# Substitutions in a nanobody against an HTH hxlR-type protein

The target is an HTH hxlR-type domain-containing protein from Halobacteriales, possibly a single domain of it: MHSAVDEVVCPKRSLEILDYLSEHDESNFSTIEDAVPTSSDVVTERLETLQEYGLVEREERSSRNVRYSLTQDGETFLTHLEEVDEFLQNSRGD

The starting nanobody is: EVQLVESGGGVVQPGGSLRLSCVASRIVSRPLRVAWYRQTPGNQRDWLATITLTGRSGYADSVKGRFTVSRDNAKNTVYLQMNSLRPEDTALYYCRDKVQNYWGQGTLVTVSS

The site joins two stretches of the target. One runs from helical D19, S22 and E23 into a loop holding H24 and D25. The other is a helix bearing Q72, E75, T76, L78, T79, E82, E83, D85 and E86.

Numbering is sequential along each chain and follows no antibody scheme. Each design is made from the best one so far, called the parent. All structures and outcomes are computed, and none is measured in an assay.

## Design 1: T54L

T54, in the nanobody's CDR2, packs against the target's E82. Predicted binding for T54L seems level with the parent's. Leucine reaches the target's D85 and E86 as well, but a hydrocarbon side chain probably gains little among carboxylates. T54 stays.

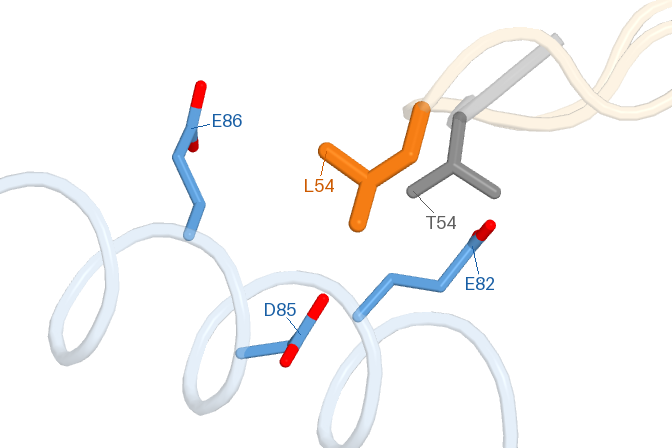
T54L beside E82, D85 and E86, with the old side chain gray, the new one orange and target residues blue. The close-ups each come from a single predicted structure, whose polar contacts are dashed; the text counts only contacts that most of the models share.

## Design 2: V99H

V99, in CDR3, packs on the target's E75 and hydrogen-bonds through its backbone to Q72. If V99H is introduced, the prediction is weaker binding. The complex cannot be modelled with confidence, so the cause is unclear. The parent is kept.

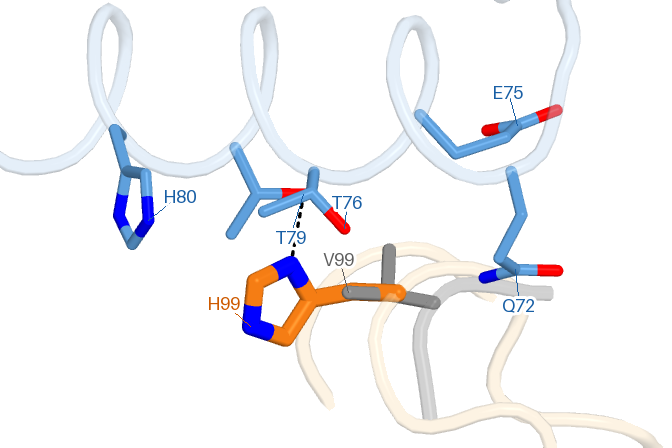
V99H near the target's Q72, E75, T76 and T79.

## Design 3: K98N

K98, also in CDR3, packs and forms a salt bridge with the target's E75, while its backbone bonds to Q72. Placed in the parent, K98N shifts predicted binding sharply downward. No reliable pose emerges, but short, neutral asparagine presumably cannot replace the charge pairing. K98 stays.

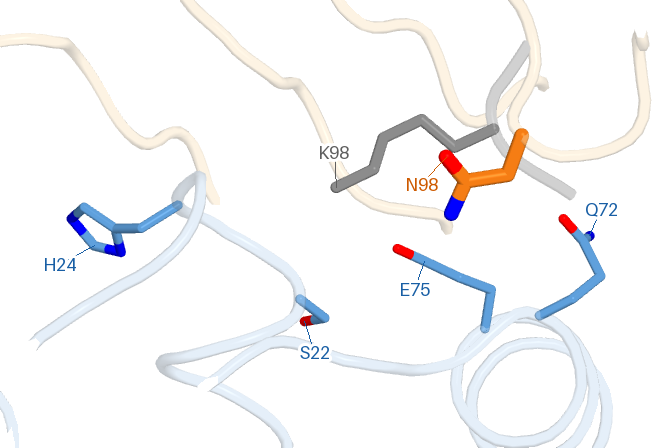
K98N laid onto the parent's pose, near the target's S22, Q72 and E75.

## Design 4: R30Y

R30, in CDR1, forms a salt bridge with the target's E86. Modelled binding for R30Y appears weaker than the parent's. The pose is uncertain, though losing a positive charge opposite glutamate is a plausible cause. R30 stays.

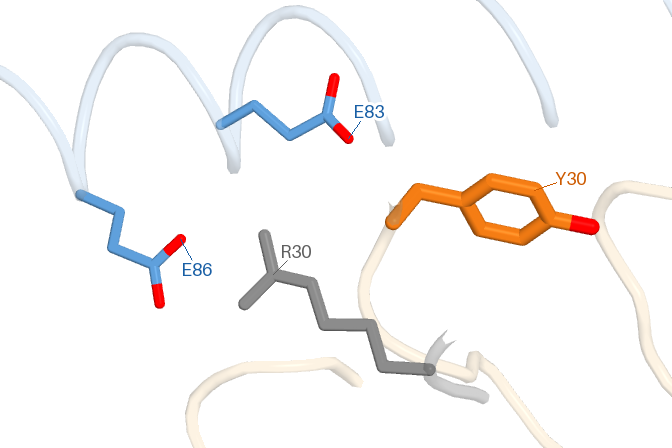
R30Y laid onto the parent's pose, near the target's E83 and E86.

## Design 5: T50R, L53S and G58F

In CDR2, T50 packs on the target's E23, G58 makes a backbone-to-backbone hydrogen bond with E23, and L53 packs on E82 and bonds to it through its backbone. With all three substituted, binding is expected to be much weaker.

There is no dependable model. Two bulky side chains may crowd the target around E23, but the blame cannot be assigned to any one substitution. None is kept.

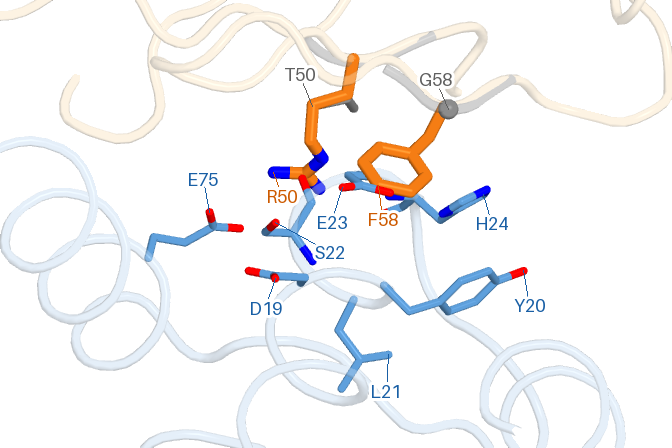
T50R and G58F laid onto the parent's pose, near the target's S22, E23 and H24.

## Design 6: R56T

R56, in CDR2, forms salt bridges with the target's D19, E23 and E82, and packs on E23. R56T moves predicted binding in an unfavorable direction. Threonine keeps only the packing, which suggests that this parent relies on R56 to put a positive charge in the acidic cluster. R56 stays.

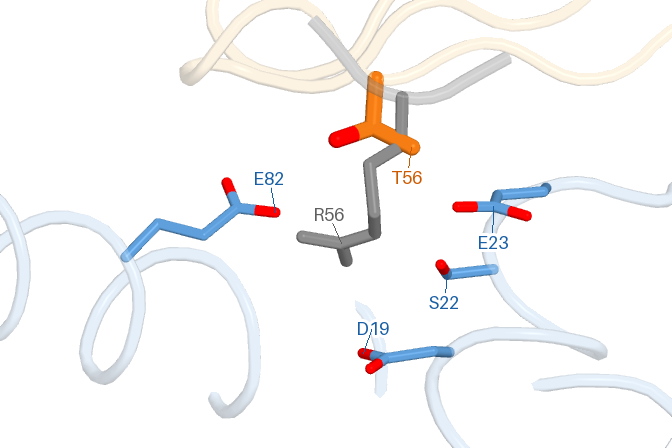
R56T near the target's D19, E23 and E82.

## Design 7: R30Y, T54S and R56L

The nanobody's R30 pairs with the target's E86, T54 packs on E82, and R56 bridges D19, E23 and E82. Computed binding for the triple variant falls far below the parent's. Its placement is uncertain. The loss of both arginines fits the earlier single substitutions, although each change's share is unknown. The parent is kept.

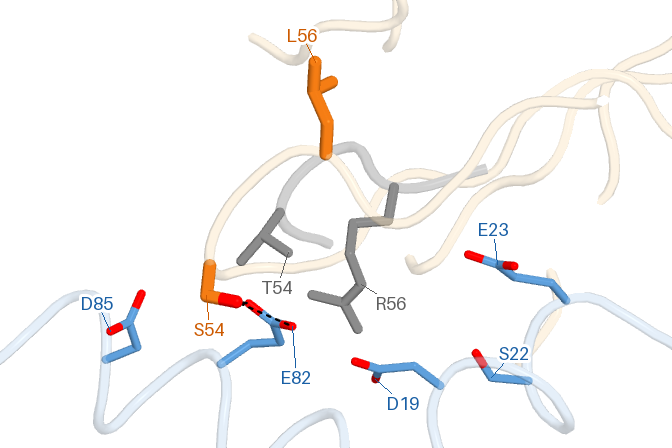
R56L and T54S near the target's D19, E23, E82 and D85.

## Design 8: Y59R

Y59, in CDR2, only grazes the target's H24. If Y59R is introduced, essentially no change in binding is predicted. The arginine merely brushes the target's E23 and forms no salt bridge. Extra positive charge seems of little use unless it sits where it can pair. Y59 stays.

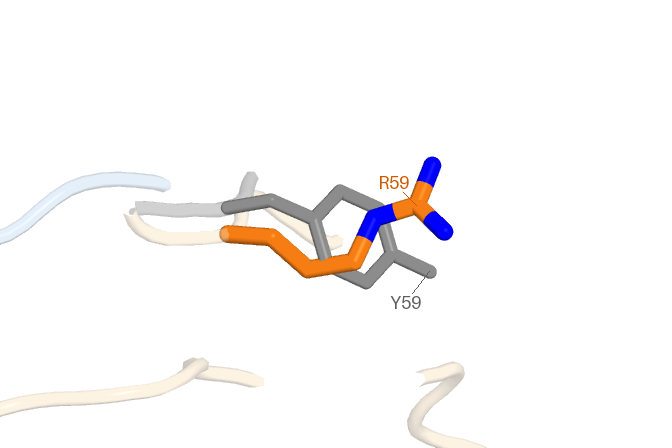
Y59R, with no target residue close enough to be drawn.

## Design 9: R33L, K98T and V99L

R33, in CDR1, forms salt bridges with the target's E75 and E82, hydrogen-bonds to T79 and the E75 backbone, and packs on S22 and E75. In CDR3, K98 pairs with E75, and both K98 and V99 contact Q72 and E75. Together, the substitutions greatly reduce predicted binding.

The model finds no convincing pose. Removing both positive partners of the target's E75 is a likely reason, though the three effects cannot be separated. None is kept.

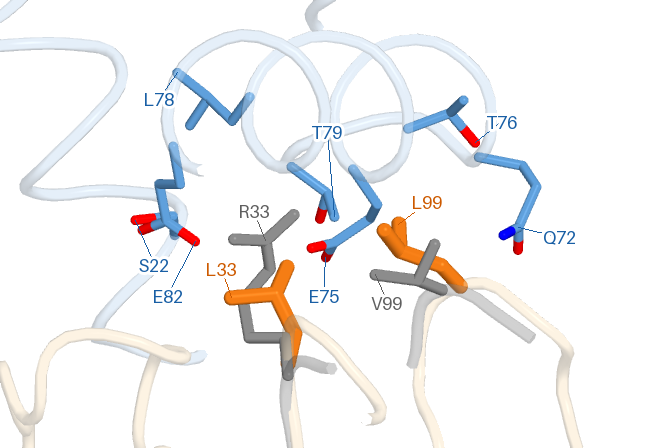
R33L and V99L laid onto the parent's pose, near the target's Q72, E75, T79 and E82.

## Design 10: V99Q

The nanobody's V99 lies against the target's E75, with its backbone bonded to Q72. Predicted binding for V99Q is lower than for the parent. Without a trustworthy pose, the contacts offer no explanation. V99 stays.

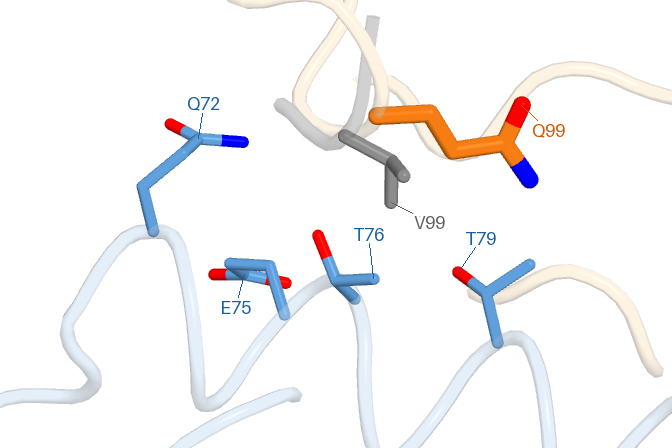
V99Q near the target's Q72, E75, T76 and T79.

## Design 11: P31L

P31, in CDR1, has no consistent contact with the target. If P31L is introduced, the forecast is improved binding. Leucine has no consistent contact either, so any explanation is indirect. Proline restricts the backbone, and replacing it may let neighboring R30, L32 and R33 settle better. This design becomes the parent.

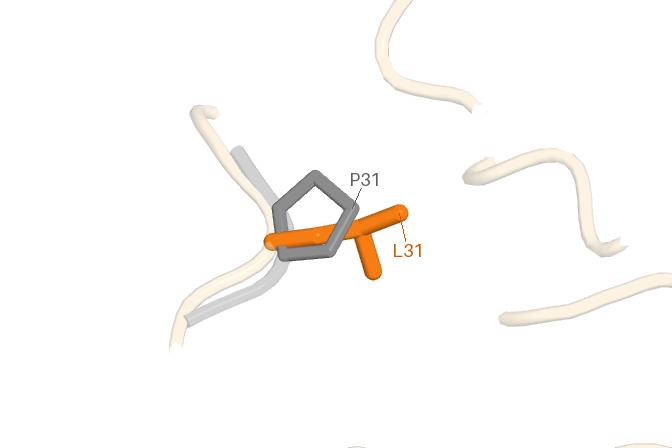
P31L, with no target residue near enough to be drawn.

## Design 12: K98S

The nanobody's K98 still pairs with the target's E75 and bonds through its backbone to Q72. In the new parent, K98S lowers predicted binding steeply and leaves the pose in doubt. Serine, like asparagine, is short and neutral, so both results point to a need for lysine's reach and charge. K98 stays.

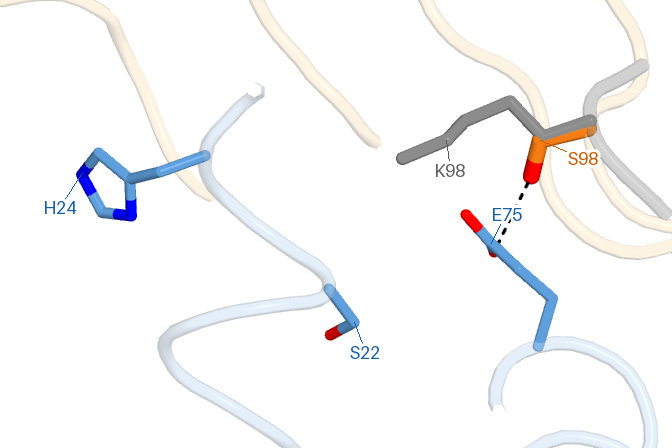
K98S near the target's S22, H24 and E75.

## Design 13: R30K, R33W and R56F

These nanobody arginines all form salt bridges with the target: R30 with E86, R33 with E75 and E82, and R56 now with D19 and E23. Modelled binding for the variant is far weaker than the parent's.

No pose is well supported. Lysine preserves a charge, but the aromatic rings cannot form salt bridges and may fit poorly. The individual costs are unknown, and the parent is kept.

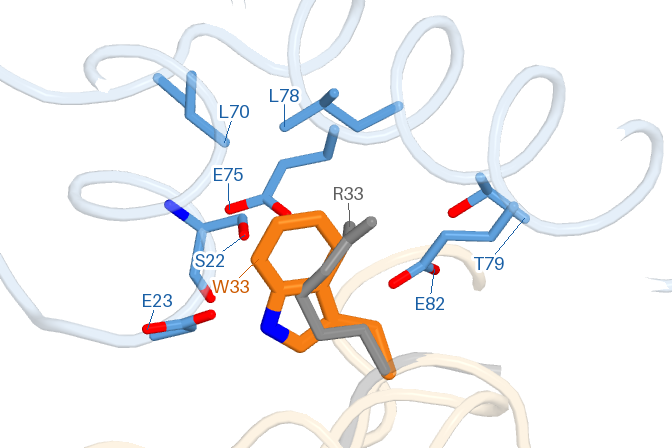
R33W laid onto the parent's pose, near the target's S22, E75, L78, T79 and E82.

## Design 14: V99H

In the parent carrying L31, V99 still contacts the target's Q72 and E75. If V99H is introduced here, binding is predicted to weaken.

Histidine keeps the backbone bond to the target's Q72, hydrogen-bonds to T76 and packs on T76 and T79. However, its position no longer packs on E75, and the nanobody's T52 loses a hydrogen bond to the target's E82. Those losses may outweigh the gains. V99 stays.

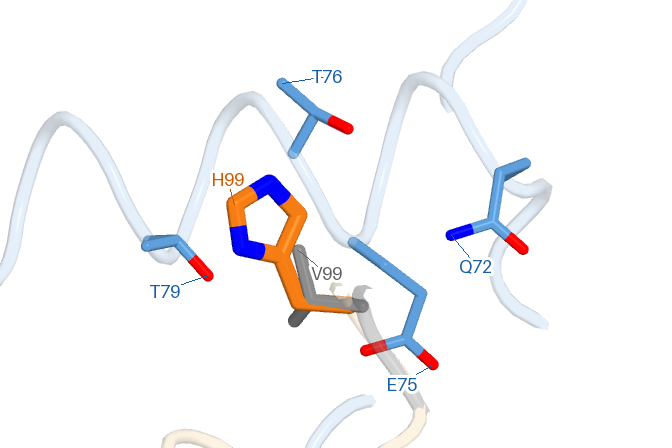
V99H beside the target's Q72, E75, T76 and T79.

## Design 15: L32F, T52R and Q100N

L32, in CDR1, packs on the target's T79, and T52, in CDR2, hydrogen-bonds to E82. Q100, in CDR3, has no stable contact. Placed together in the parent, the substitutions shift predicted binding favorably.

F32 covers the target's E83 as well as T79. R52 forms salt bridges with D19, E23 and E82, hydrogen-bonds to S22 and packs on E23, while N100 remains without steady contact. Elsewhere, K98 gains a bond to the target's S22 backbone, L53 and T54 stop packing on E82, and V99 stops packing on E75.

An arginine tying the target's two acidic stretches together is an appealing explanation, but no variant isolates it. All three substitutions are carried forward.

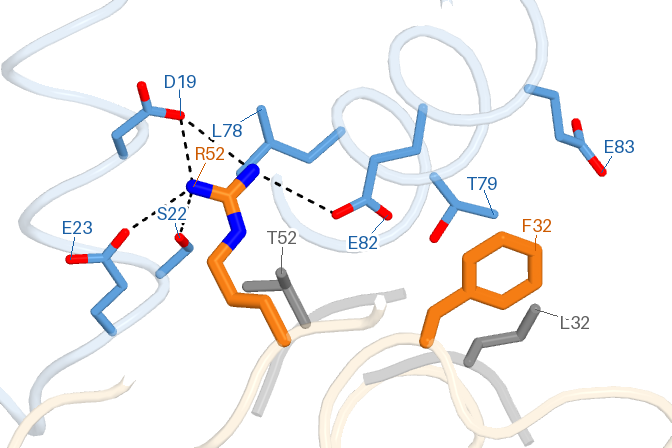
T52R and L32F among the target's D19, S22, E23, T79, E82 and E83.

## Design 16: V99H

In this parent, the nanobody's V99 has only its backbone bond to the target's Q72. Predicted binding for V99H comes out higher than the parent's.

Histidine keeps that bond and both packs on and hydrogen-bonds to the target's T79. The nanobody's L53 regains its packing on E82, and R33 trades packing on S22 for L78. Valine has already lost its E75 contact, so replacing it may now cost less than in the earlier parents. A substitution's value can depend on the rest of the design. H99 is carried forward.

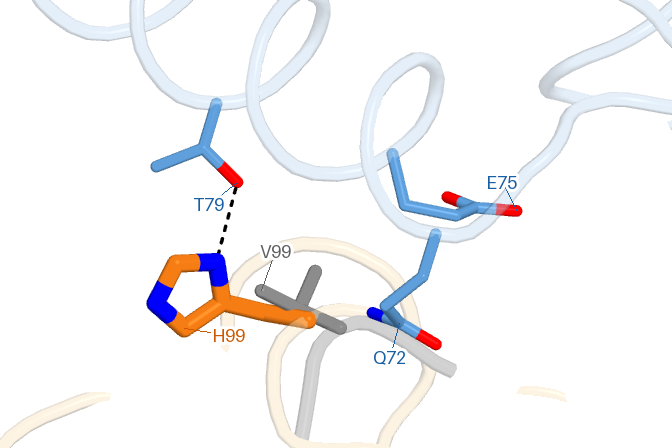
V99H beside the target's Q72, E75 and T79.

## Design 17: R56H

The nanobody's R56 now packs and pairs only with the target's E23. If R56H is introduced, binding is expected to stay about the same. Histidine hardly contacts E23, yet little is lost, unlike with R56T earlier. R52 now serves the same acidic cluster and probably makes R56 less important. The parent is kept.

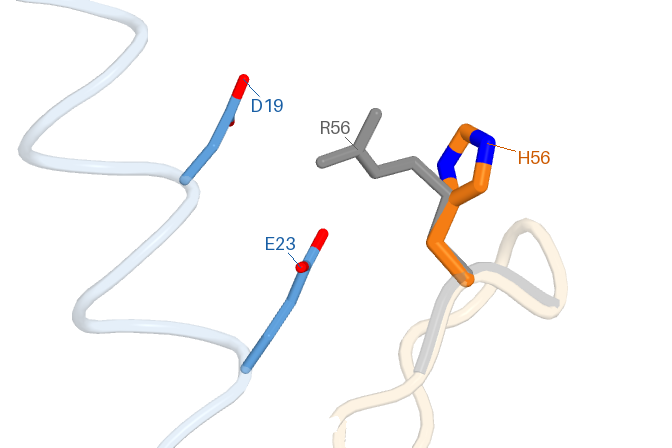
R56H near the target's D19 and E23.

## Design 18: T50I

The nanobody's T50 packs on the target's E23. T50I, placed in the parent, reduces predicted binding.

Isoleucine still packs on E23, and the framework's Y37 and W47 gain hydrogen bonds to the target's D25 and E23 backbone, respectively. However, R52 loses its salt bridge to E82, R56 its packing on E23, and W47 its packing on D25. The larger side chain may nudge CDR2 out of its preferred fit. T50 stays.

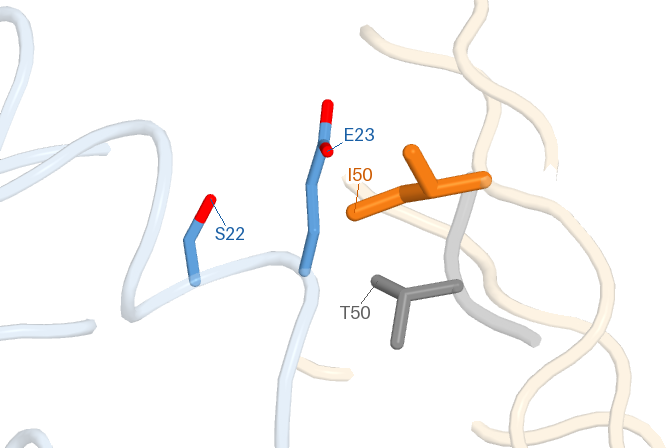
T50I beside the target's S22 and E23.

## The resulting nanobody

Design 16 is the best overall, carrying P31L, L32F, T52R, V99H and Q100N. It is predicted to bind far better than the starting nanobody, with a confidently modelled interface.

Its sequence is: EVQLVESGGGVVQPGGSLRLSCVASRIVSRLFRVAWYRQTPGNQRDWLATIRLTGRSGYADSVKGRFTVSRDNAKNTVYLQMNSLRPEDTALYYCRDKHNNYWGQGTLVTVSS

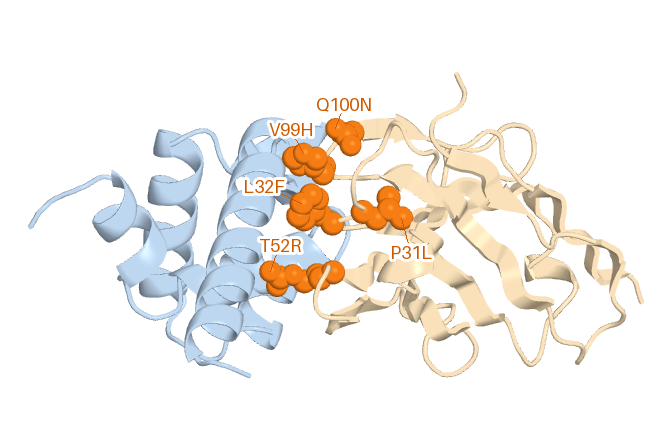
The final complex, with the target pale blue, the nanobody pale orange and side chains that differ from the start as orange spheres.

## What this target wants from a binder

The predictions favor long, positive side chains placed to pair with the target's carboxylates. The nanobody's K98 meets E75, R33 spans E75 and E82, R30 meets E86, and R52 joins D19, E23 and E82. Single substitutions support K98 and R30 directly, whereas the case for R33 and R52 rests on contacts and combined changes. R56 appears to matter less once R52 is present.

Around these charges, the best model packs F32 on the target's T79 and E83, L53 on E82, and framework W47 on H24 and D25. Leucine is favored over proline at nanobody position 31. Histidine at 99, bonded to the target's T79, is favored only in the parent with F32, R52 and N100.

The predictions argue against short, neutral residues at 98, removing several positive charges at once, and extra bulk at 50. They show no clear gain from leucine at 54 or from an unpaired arginine at 59.